Student: How does a binder grip a site that mixes exposed hydrophobic side chains, positive charges and bare loop backbone? The target is acylphosphatase: MQLELKRDGKKMVQVKVRIYGSVQGVFFRHSARKEAERLGLTGWVRNSDDGSVEAIAEGSKDKLEEFVAWCKKGPTAAEVEKVQVEWNEADENLERFEIV

The starting nanobody, numbered sequentially along its chain, is: EVQLVESGGGLVQPGGSLRLSCAASGYTGGIIFMGWYRQAPGKGREFVAAIIGNNRPKYADSVKGRFTISRDNSKNTVYLQMNSLRAEDTAVYYCAADDPRSIHDAYWGQGTQVTVSS

Co-folded model of the target and the binder:
């Protein structure tokens, strides 16, 4: 028997995103955390050594789709060129949204 | 560590002008973004303006045409010239910087109050 994590009566899922462009040092991580908090998502965001921003978020599918759409734009100072998206089953150890 | 110190806030009538300054000190070599956020009572911080490198300004739509950001690299200082001020511009204005190498959130100053009132 599999237990499914739920929030607000909806199945919990996970998304991984990798965000390319002029995206580091432009408040992307801060802004992503604020957006994830607004959407009720848990997870994390970081700068990667290749110049990309990488995030994992968990929550309901519709809220995660909003988060992905936001990532394609980013904060005003960012210039997003490409977002890679991968959908996964939720991980039970994510309690808040953090910059790591 | 980076420290940011704002100055230039005050009380002004609608239609007036103020110029904010933010001086950066400490280890500033990796910072390419310096800018301003503001926080009105009961609201979160919102983006106002930033300068990327020496000459790439960015503005929130609500301030375009009224506010101008500039940077003096010899003094590690950014300026925000605020013209045609409105009551809705009333807020604490925070200088902000992002260091891409840091695992912390953004760097913030202590804030400077701007009040636009008749």
């Amino acid at each position: 028997m599999q237990l499914e994590l739920k929030r607000d009566g909806k199945k919990m899922v996970q998304v991984k995103v990798r965000i390319y462009g002029s995206v580091q040092g432009v408040f992307f991580r801060h802004s992503a955390r604020k957006e994830a908090e607004r959407l009720g998502l848990t997870g994390w965001v970081r700068n990667s050594d290749d110049g990309s921003v990488e995030a994992i978020a968990e929550g309901s599918k519709d809220k995660l789709e909003e988060f992905v759409a936001w990532c394609k734009k980013g904060p005003t100072a960012a210039e997003v060129e490409k977002v890679q998206v991968e959908w996964n089953e939720a991980d039970e150890n994510l309690e808040r949204f953090e910059i790591v | 560590e980076v420290q940011l110190v704002e100055s230039g806030g005050g009380l002004v009538q609608p239609g007036g002008s103020l110029r904010l300054s933010c001086a950066a000190s400490g280890y500033t070599g990796g910072i390419i973004f310096m800018g301003w956020y503001r926080q009105a009572p009961g609201k979160g911080r919102e983006f106002v303006a930033a300068i990327i490198g020496n000459n790439r300004p960015k503005y929130a739509d609500s301030v375009k045409g009224r506010f101008t950001i500039s940077r003096d690299n010899s003094k590690n200082t950014v300026y925000l010239q605020m013209n045609s001020l409105r009551a809705e511009d009333t807020a604490v204005y925070y200088c902000a910087a992002d260091d891409p190498r840091s695992i912390h959130d953004a760097y913030w100053g202590q804030g400077t109050q701007v009040t636009v009132s008749s």

Tutor: It has to cover the greasy parts while finding partners for the polar groups it buries. The structures and outcomes we discuss are all computed, with none measured. Each mutant is compared with the baseline, the best design so far.

Student: In the binder's CDR1, Phe33 packs against target Val26, Phe27 and Ala77, while Ile32 grazes Gln24 and Gly25. Ile52 in CDR2 brushes Val26 and Ala77. Does p.Ile32Lys + p.Phe33Leu + p.Ile52Leu gain or lose affinity?

Tutor: It gains predicted affinity and becomes the baseline. Lys32 hydrogen-bonds to target Ser22 and the Gln24 backbone and lies against Gly25 and Val26. Leu33 keeps the old packing, Leu52 skims Val26, and binder Trp108 leaves Phe27. The new hydrogen bonds may help, but no mutation is isolated.

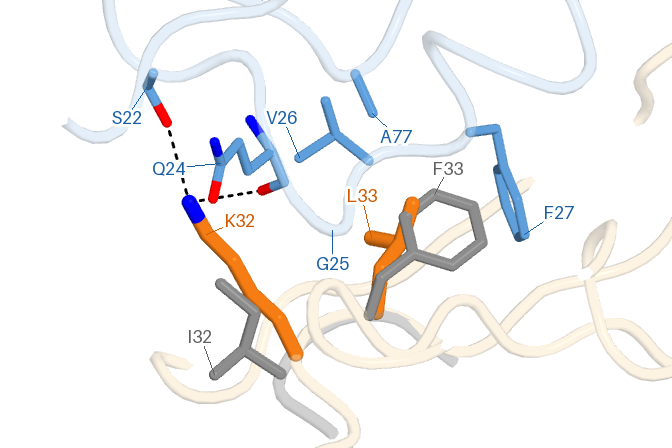
Binder p.Phe33Leu and p.Ile32Lys by target Ser22, Gln24, Val26 and Phe27, with old side chains gray, new ones orange and target residues blue. Each close-up shows one of several predicted models, with close polar atoms joined by dashes; some don't hold up in repeat predictions, and the text doesn't count them.

Student: Ala106 in CDR3 rests on target Phe27. After p.Ala106Val, does the binder bind more or less avidly?

Tutor: More avidly, the prediction says, so we keep it. Valine reaches target His30 as well as Phe27, and binder Phe47 also meets Phe27. The branched side chain probably fills space that alanine leaves empty.

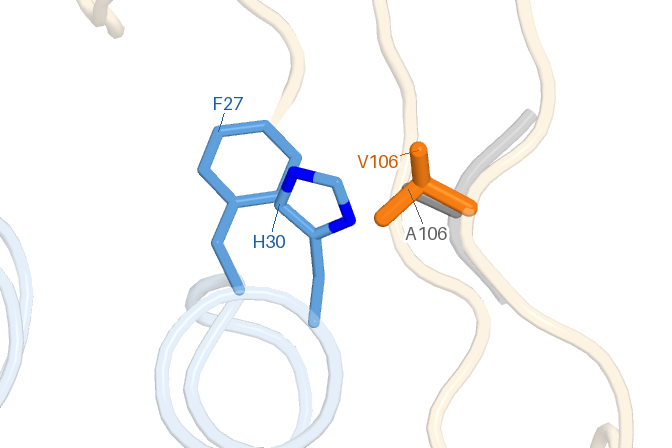
Binder p.Ala106Val with target Phe27 and His30.

Student: Arg101 in CDR3 has no lasting contact with the target. Is binding impaired by p.Arg101Gly?

Tutor: Yes, predicted binding is impaired, and we keep arginine. Glycine makes no contact either, so contacts don't explain it. Perhaps it loosens the loop.

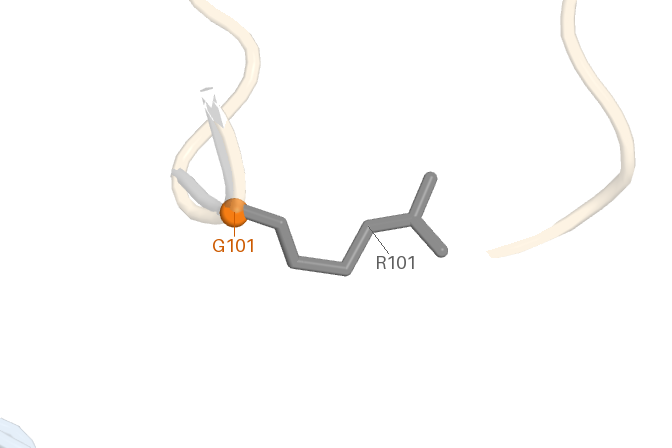
Binder p.Arg101Gly, with no target residue close enough to draw.

Student: Asp105 in CDR3 forms a salt bridge with target Arg33, hydrogen-bonds to His30 and packs against His30 and Ile99. With p.Asp105Trp, would the complex be more or less stable?

Tutor: Much less stable in the prediction, which finds no reliable binding arrangement. A bulky, neutral ring presumably cannot replace a small acid beside arginine.

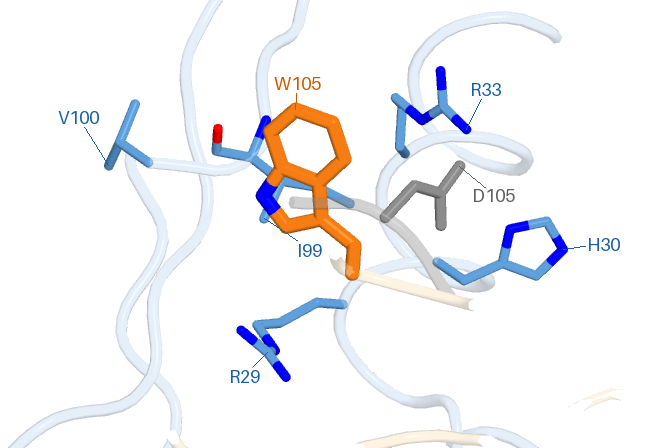
Binder p.Asp105Trp with target His30, Arg33 and Ile99.

Student: Asp98, also in CDR3, sits against target Gly25 and Phe27, hydrogen-bonds to the backbone of Val26 and Phe27, and pairs with Arg29. Would binding be better or worse after p.Asp98Tyr?

Tutor: Far worse, as modelled, with no dependable placement on the target. Backbone NH groups next to an arginine make a natural nest for an anion, and tyrosine is probably both too large and lacking the charge.

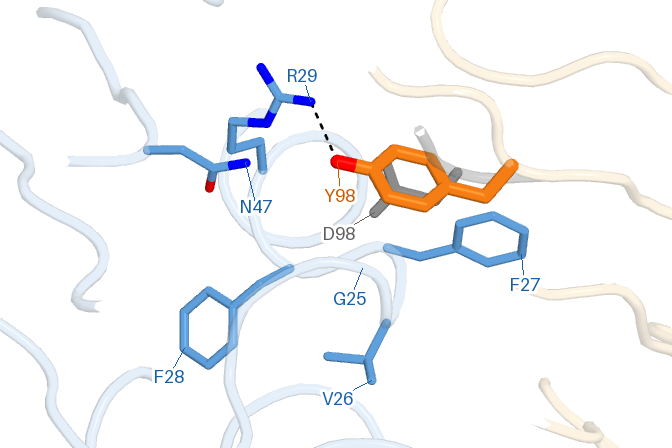
Binder p.Asp98Tyr with target Gly25, Val26, Phe27 and Arg29.

Student: Say we put p.Asp105Lys into the binder, replacing the partner of target His30 and Arg33. Gain, loss or no real change?

Tutor: A large predicted loss. Lysine still touches target Ile99, but the hydrogen bond and salt bridge vanish, and its positive charge lies near Arg33. Repulsion likely compounds the lost attraction.

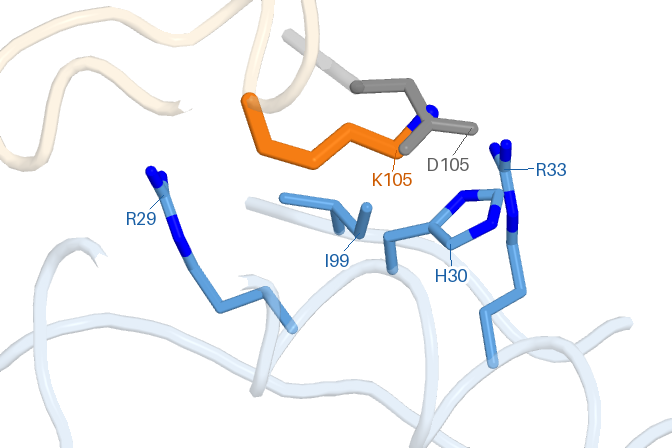
Binder p.Asp105Lys with target His30, Arg33 and Ile99.

Student: Does p.Asp98Asn, at the residue holding the target's loop backbone and Arg29, gain or lose affinity?

Tutor: It loses a great deal of predicted affinity, and no convincing complex emerges. Asparagine is nearly aspartate's size, so bulk alone cannot explain the losses here. The negative charge, with two oxygens accepting hydrogen bonds, seems to matter.

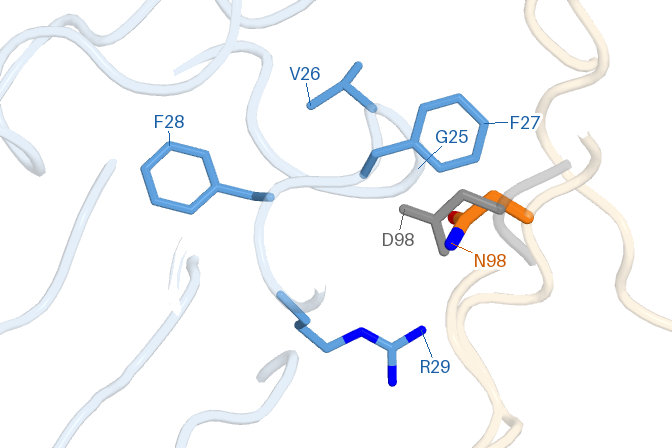
Binder p.Asp98Asn with target Val26, Phe27 and Arg29.

Student: Besides its polar bonds, binder Asp105 packs against target His30 and Ile99. Is binding more or less avid after p.Asp105Leu?

Tutor: Much less avid, by the prediction. Leucine lies against target Arg29, His30 and Ile99, but packing apparently cannot replace the polar bonds. Tryptophan, lysine and leucine all lack the carboxylate, so aspartate stays.

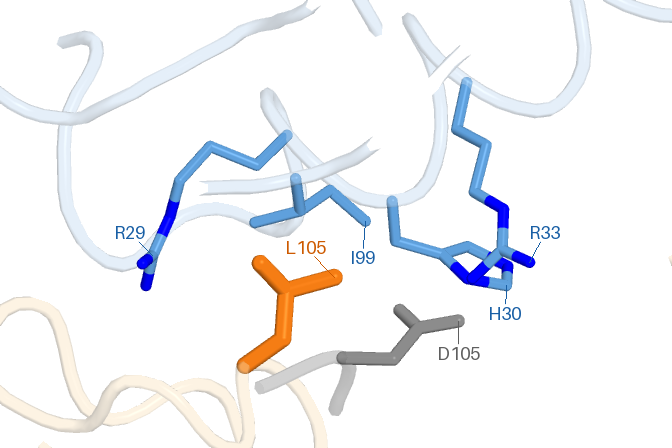
Binder p.Asp105Leu with target Arg29, His30, Arg33 and Ile99.

Student: In CDR2, Ala50, Leu52 and Tyr59 lightly touch target Phe27, Val26 and Thr76, respectively, while binder Val106 packs against Phe27 and His30. Is binding impaired by p.Ala50Thr + p.Leu52Tyr + p.Tyr59His + p.Val106Ile?

Tutor: Yes, severely in the prediction, which cannot place the binder with confidence. Three side chains grow near target Val26 and Phe27, so crowding is plausible, but we cannot single out a culprit.

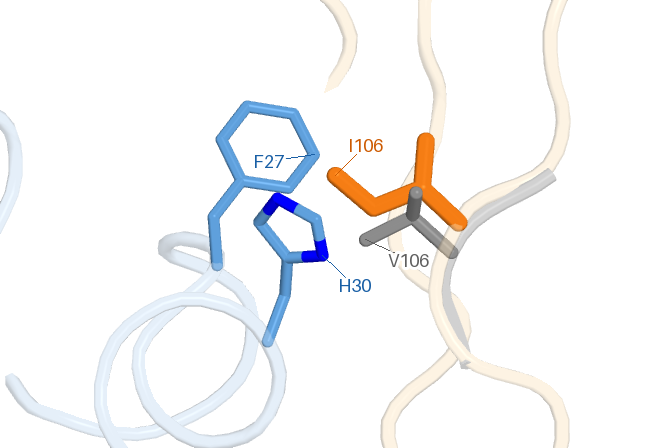
Binder p.Val106Ile with target Phe27 and His30.

Student: Gly35 in CDR1 grazes target Phe27. Pro100 in CDR3 packs against Gln24 and Gly25, its backbone bonding to Asn47. Binder Asp98 and Asp105 pair with the target's arginines. Would p.Gly35Ser + p.Asp98Glu + p.Pro100Arg + p.Asp105Glu make the complex more or less stable?

Tutor: Far less stable, as computed, with no trustworthy docking. Both acids keep their charge, so their extra length may spoil the geometry, though the new serine or arginine could also be responsible.

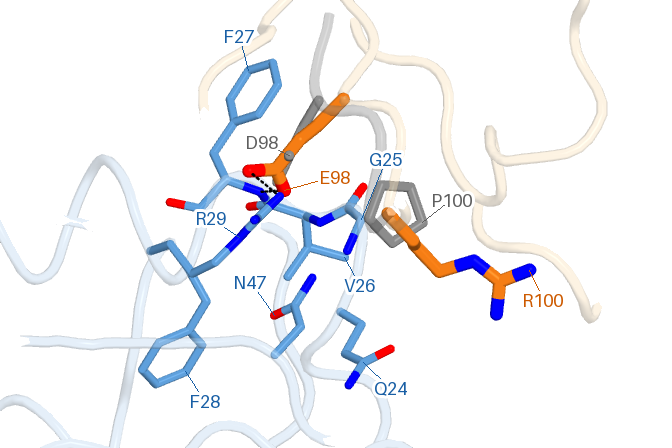
Binder p.Asp98Glu and p.Pro100Arg with target Gln24, Gly25, Phe27, Arg29 and Asn47.

Student: Ile103 in CDR3 leans on target Val100. Better or worse after p.Ile103Thr?

Tutor: Neither; predicted binding is similar, and the baseline stands. Threonine keeps that contact, suggesting that a smaller, more polar branched residue suffices.

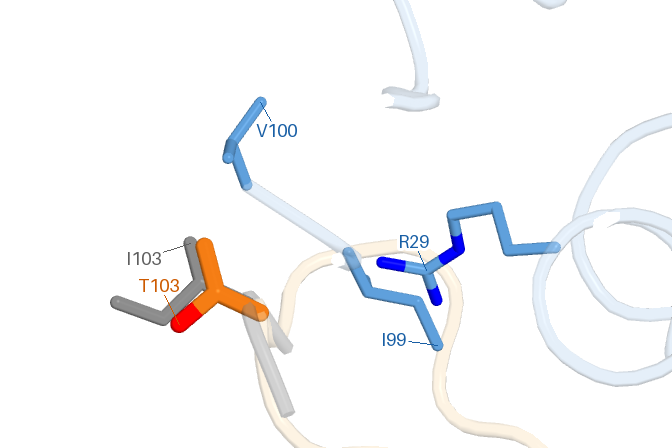
Binder p.Ile103Thr with target Arg29, Ile99 and Val100.

Student: In the baseline, binder Lys32 bonds to the target's Gln24 backbone and Leu33 packs against Val26 and Phe27. Binder Pro100 contacts Gln24, Gly25 and Asn47, and Ile103 contacts Val100. Say we introduce p.Lys32Leu + p.Leu33Gly + p.Pro100Glu + p.Ile103Thr. Gain, loss or no real change?

Tutor: A predicted gain, and all four carry forward. Leu32 has no steady contact and Gly33 only skims the target, while Glu100 keeps the backbone bond to Asn47 and Thr103 stays on Val100. Binder Leu52 now packs against target Val26, and binder Lys58 against Glu79, though other packing on Phe27 and His30 is lost. The binder may settle differently, or glutamate may suit the positive site, but the contacts give no clear explanation.

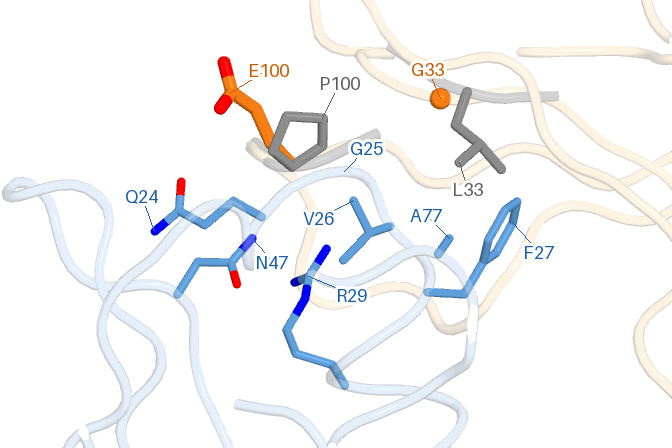
Binder p.Pro100Glu and p.Leu33Gly with target Gln24, Val26, Phe27, Arg29 and Asn47.

Student: Ala96 in CDR3 sits against target Phe27. Does p.Ala96Lys gain or lose affinity?

Tutor: It loses heavily in predicted affinity, leaving no credible pose, so alanine stays. A long, charged side chain probably fits poorly in the snug hydrophobic space around that ring.

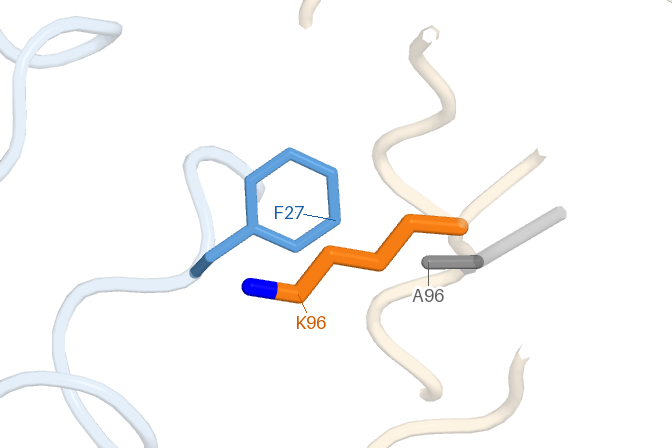
Binder p.Ala96Lys with target Phe27.

Student: Binder Leu52 packs against target Val26 and Ala96 against Phe27, while the backbone of Ser102 in CDR3 bonds to Arg29. More or less avid after p.Leu52Glu + p.Ala96Leu + p.Ser102Asp?

Tutor: Much less avid, the prediction indicates, and none is kept. Glu52 only brushes the target loop, Leu96 still meets Phe27, and Asp102 trades Arg29 for packing and a backbone bond with target Val100. Binder Tyr37 loses Phe27, and binder Glu100 loses Asn47. Extra bulk at 96 may disturb the fit, as lysine might, but the other mutations are suspects too.

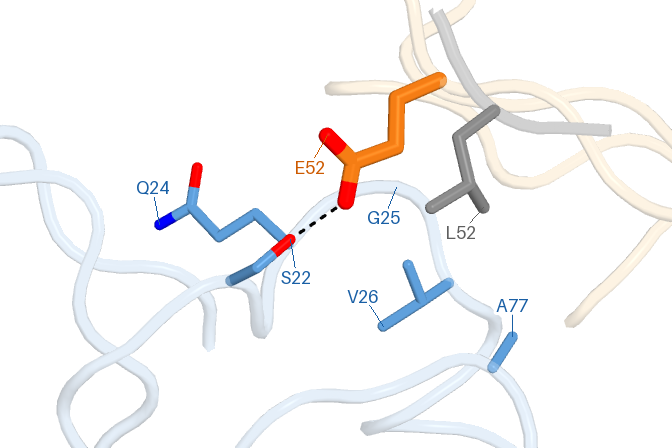
Binder p.Leu52Glu with target Ser22, Gln24, Gly25 and Val26.

Student: Binder Leu32 has no steady partner on the target. Is binding impaired by p.Leu32Lys?

Tutor: No, predicted binding is preserved, and the baseline keeps leucine. Lysine merely grazes target Gly25 without regaining its earlier hydrogen bonds, so this position seems to matter little in this background.

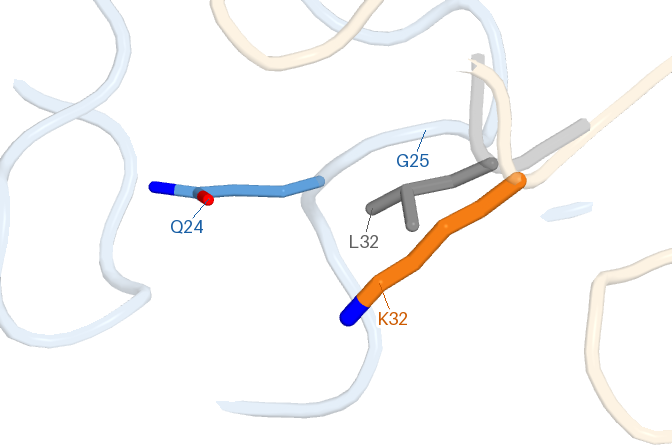
Binder p.Leu32Lys with target Gln24 and Gly25.

Student: Gly53 in CDR2 also has no steady contact. Would p.Gly53Arg make the complex more or less stable?

Tutor: More stable, as predicted, and it becomes the baseline. Arginine hydrogen-bonds to the target's Gln24 backbone. Its long side chain probably reaches a carbonyl that glycine cannot.

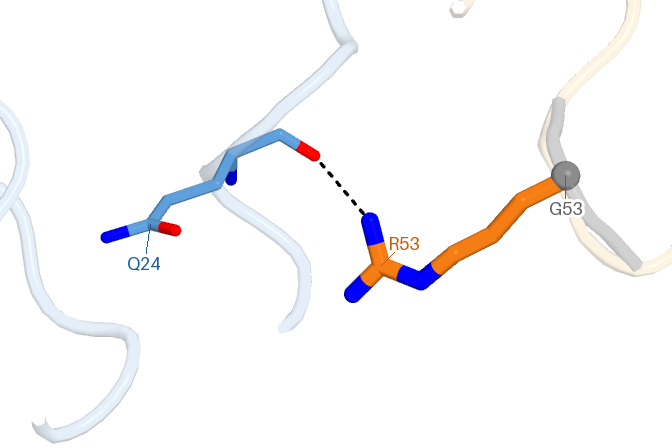
Binder p.Gly53Arg with target Gln24.

Student: Which design is best overall?

Tutor: That one, with a confidently modelled interface and far better predicted binding than the start: EVQLVESGGGLVQPGGSLRLSCAASGYTGGILGMGWYRQAPGKGREFVAAILRNNRPKYADSVKGRFTISRDNSKNTVYLQMNSLRAEDTAVYYCAADDERSTHDVYWGQGTQVTVSS

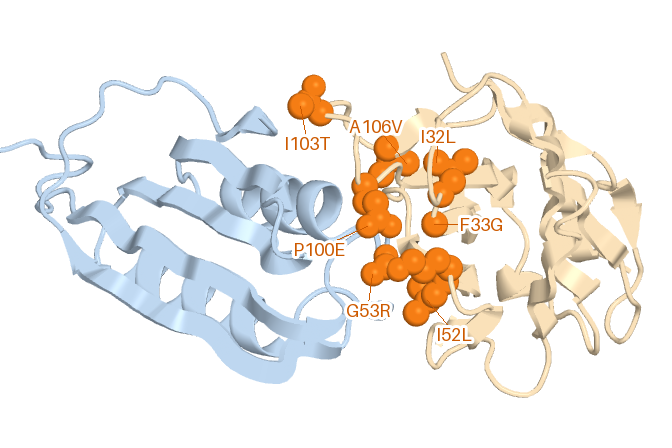
The final complex, with the target pale blue, the binder pale orange and side chains that differ from the start as orange spheres.

Student: So what does this target want from a binder?

Tutor: Above all, the predictions favor two aspartates in CDR3: Asp98 for the target's loop backbone and Arg29, and Asp105 for His30 and Arg33. Around target Phe27, they favor binder Tyr37, a small Ala96 and the branched Val106, with Leu52 covering Val26. Binder Arg53 supplies a hydrogen bond to the Gln24 backbone. Binder Arg56 and Lys58 pair with target Glu79, and the CDR3 backbone bonds to Arg29 and Asn47, though these contacts are not tested singly.

Binder positions 32 and 103 look tolerant of the residues tried. The predictions argue against removing either aspartate's charge, putting lysine at 96 or putting glycine at 101. Lengthening the acids or adding further bulk around target Phe27 also looks risky, though that evidence comes mostly from combined mutations.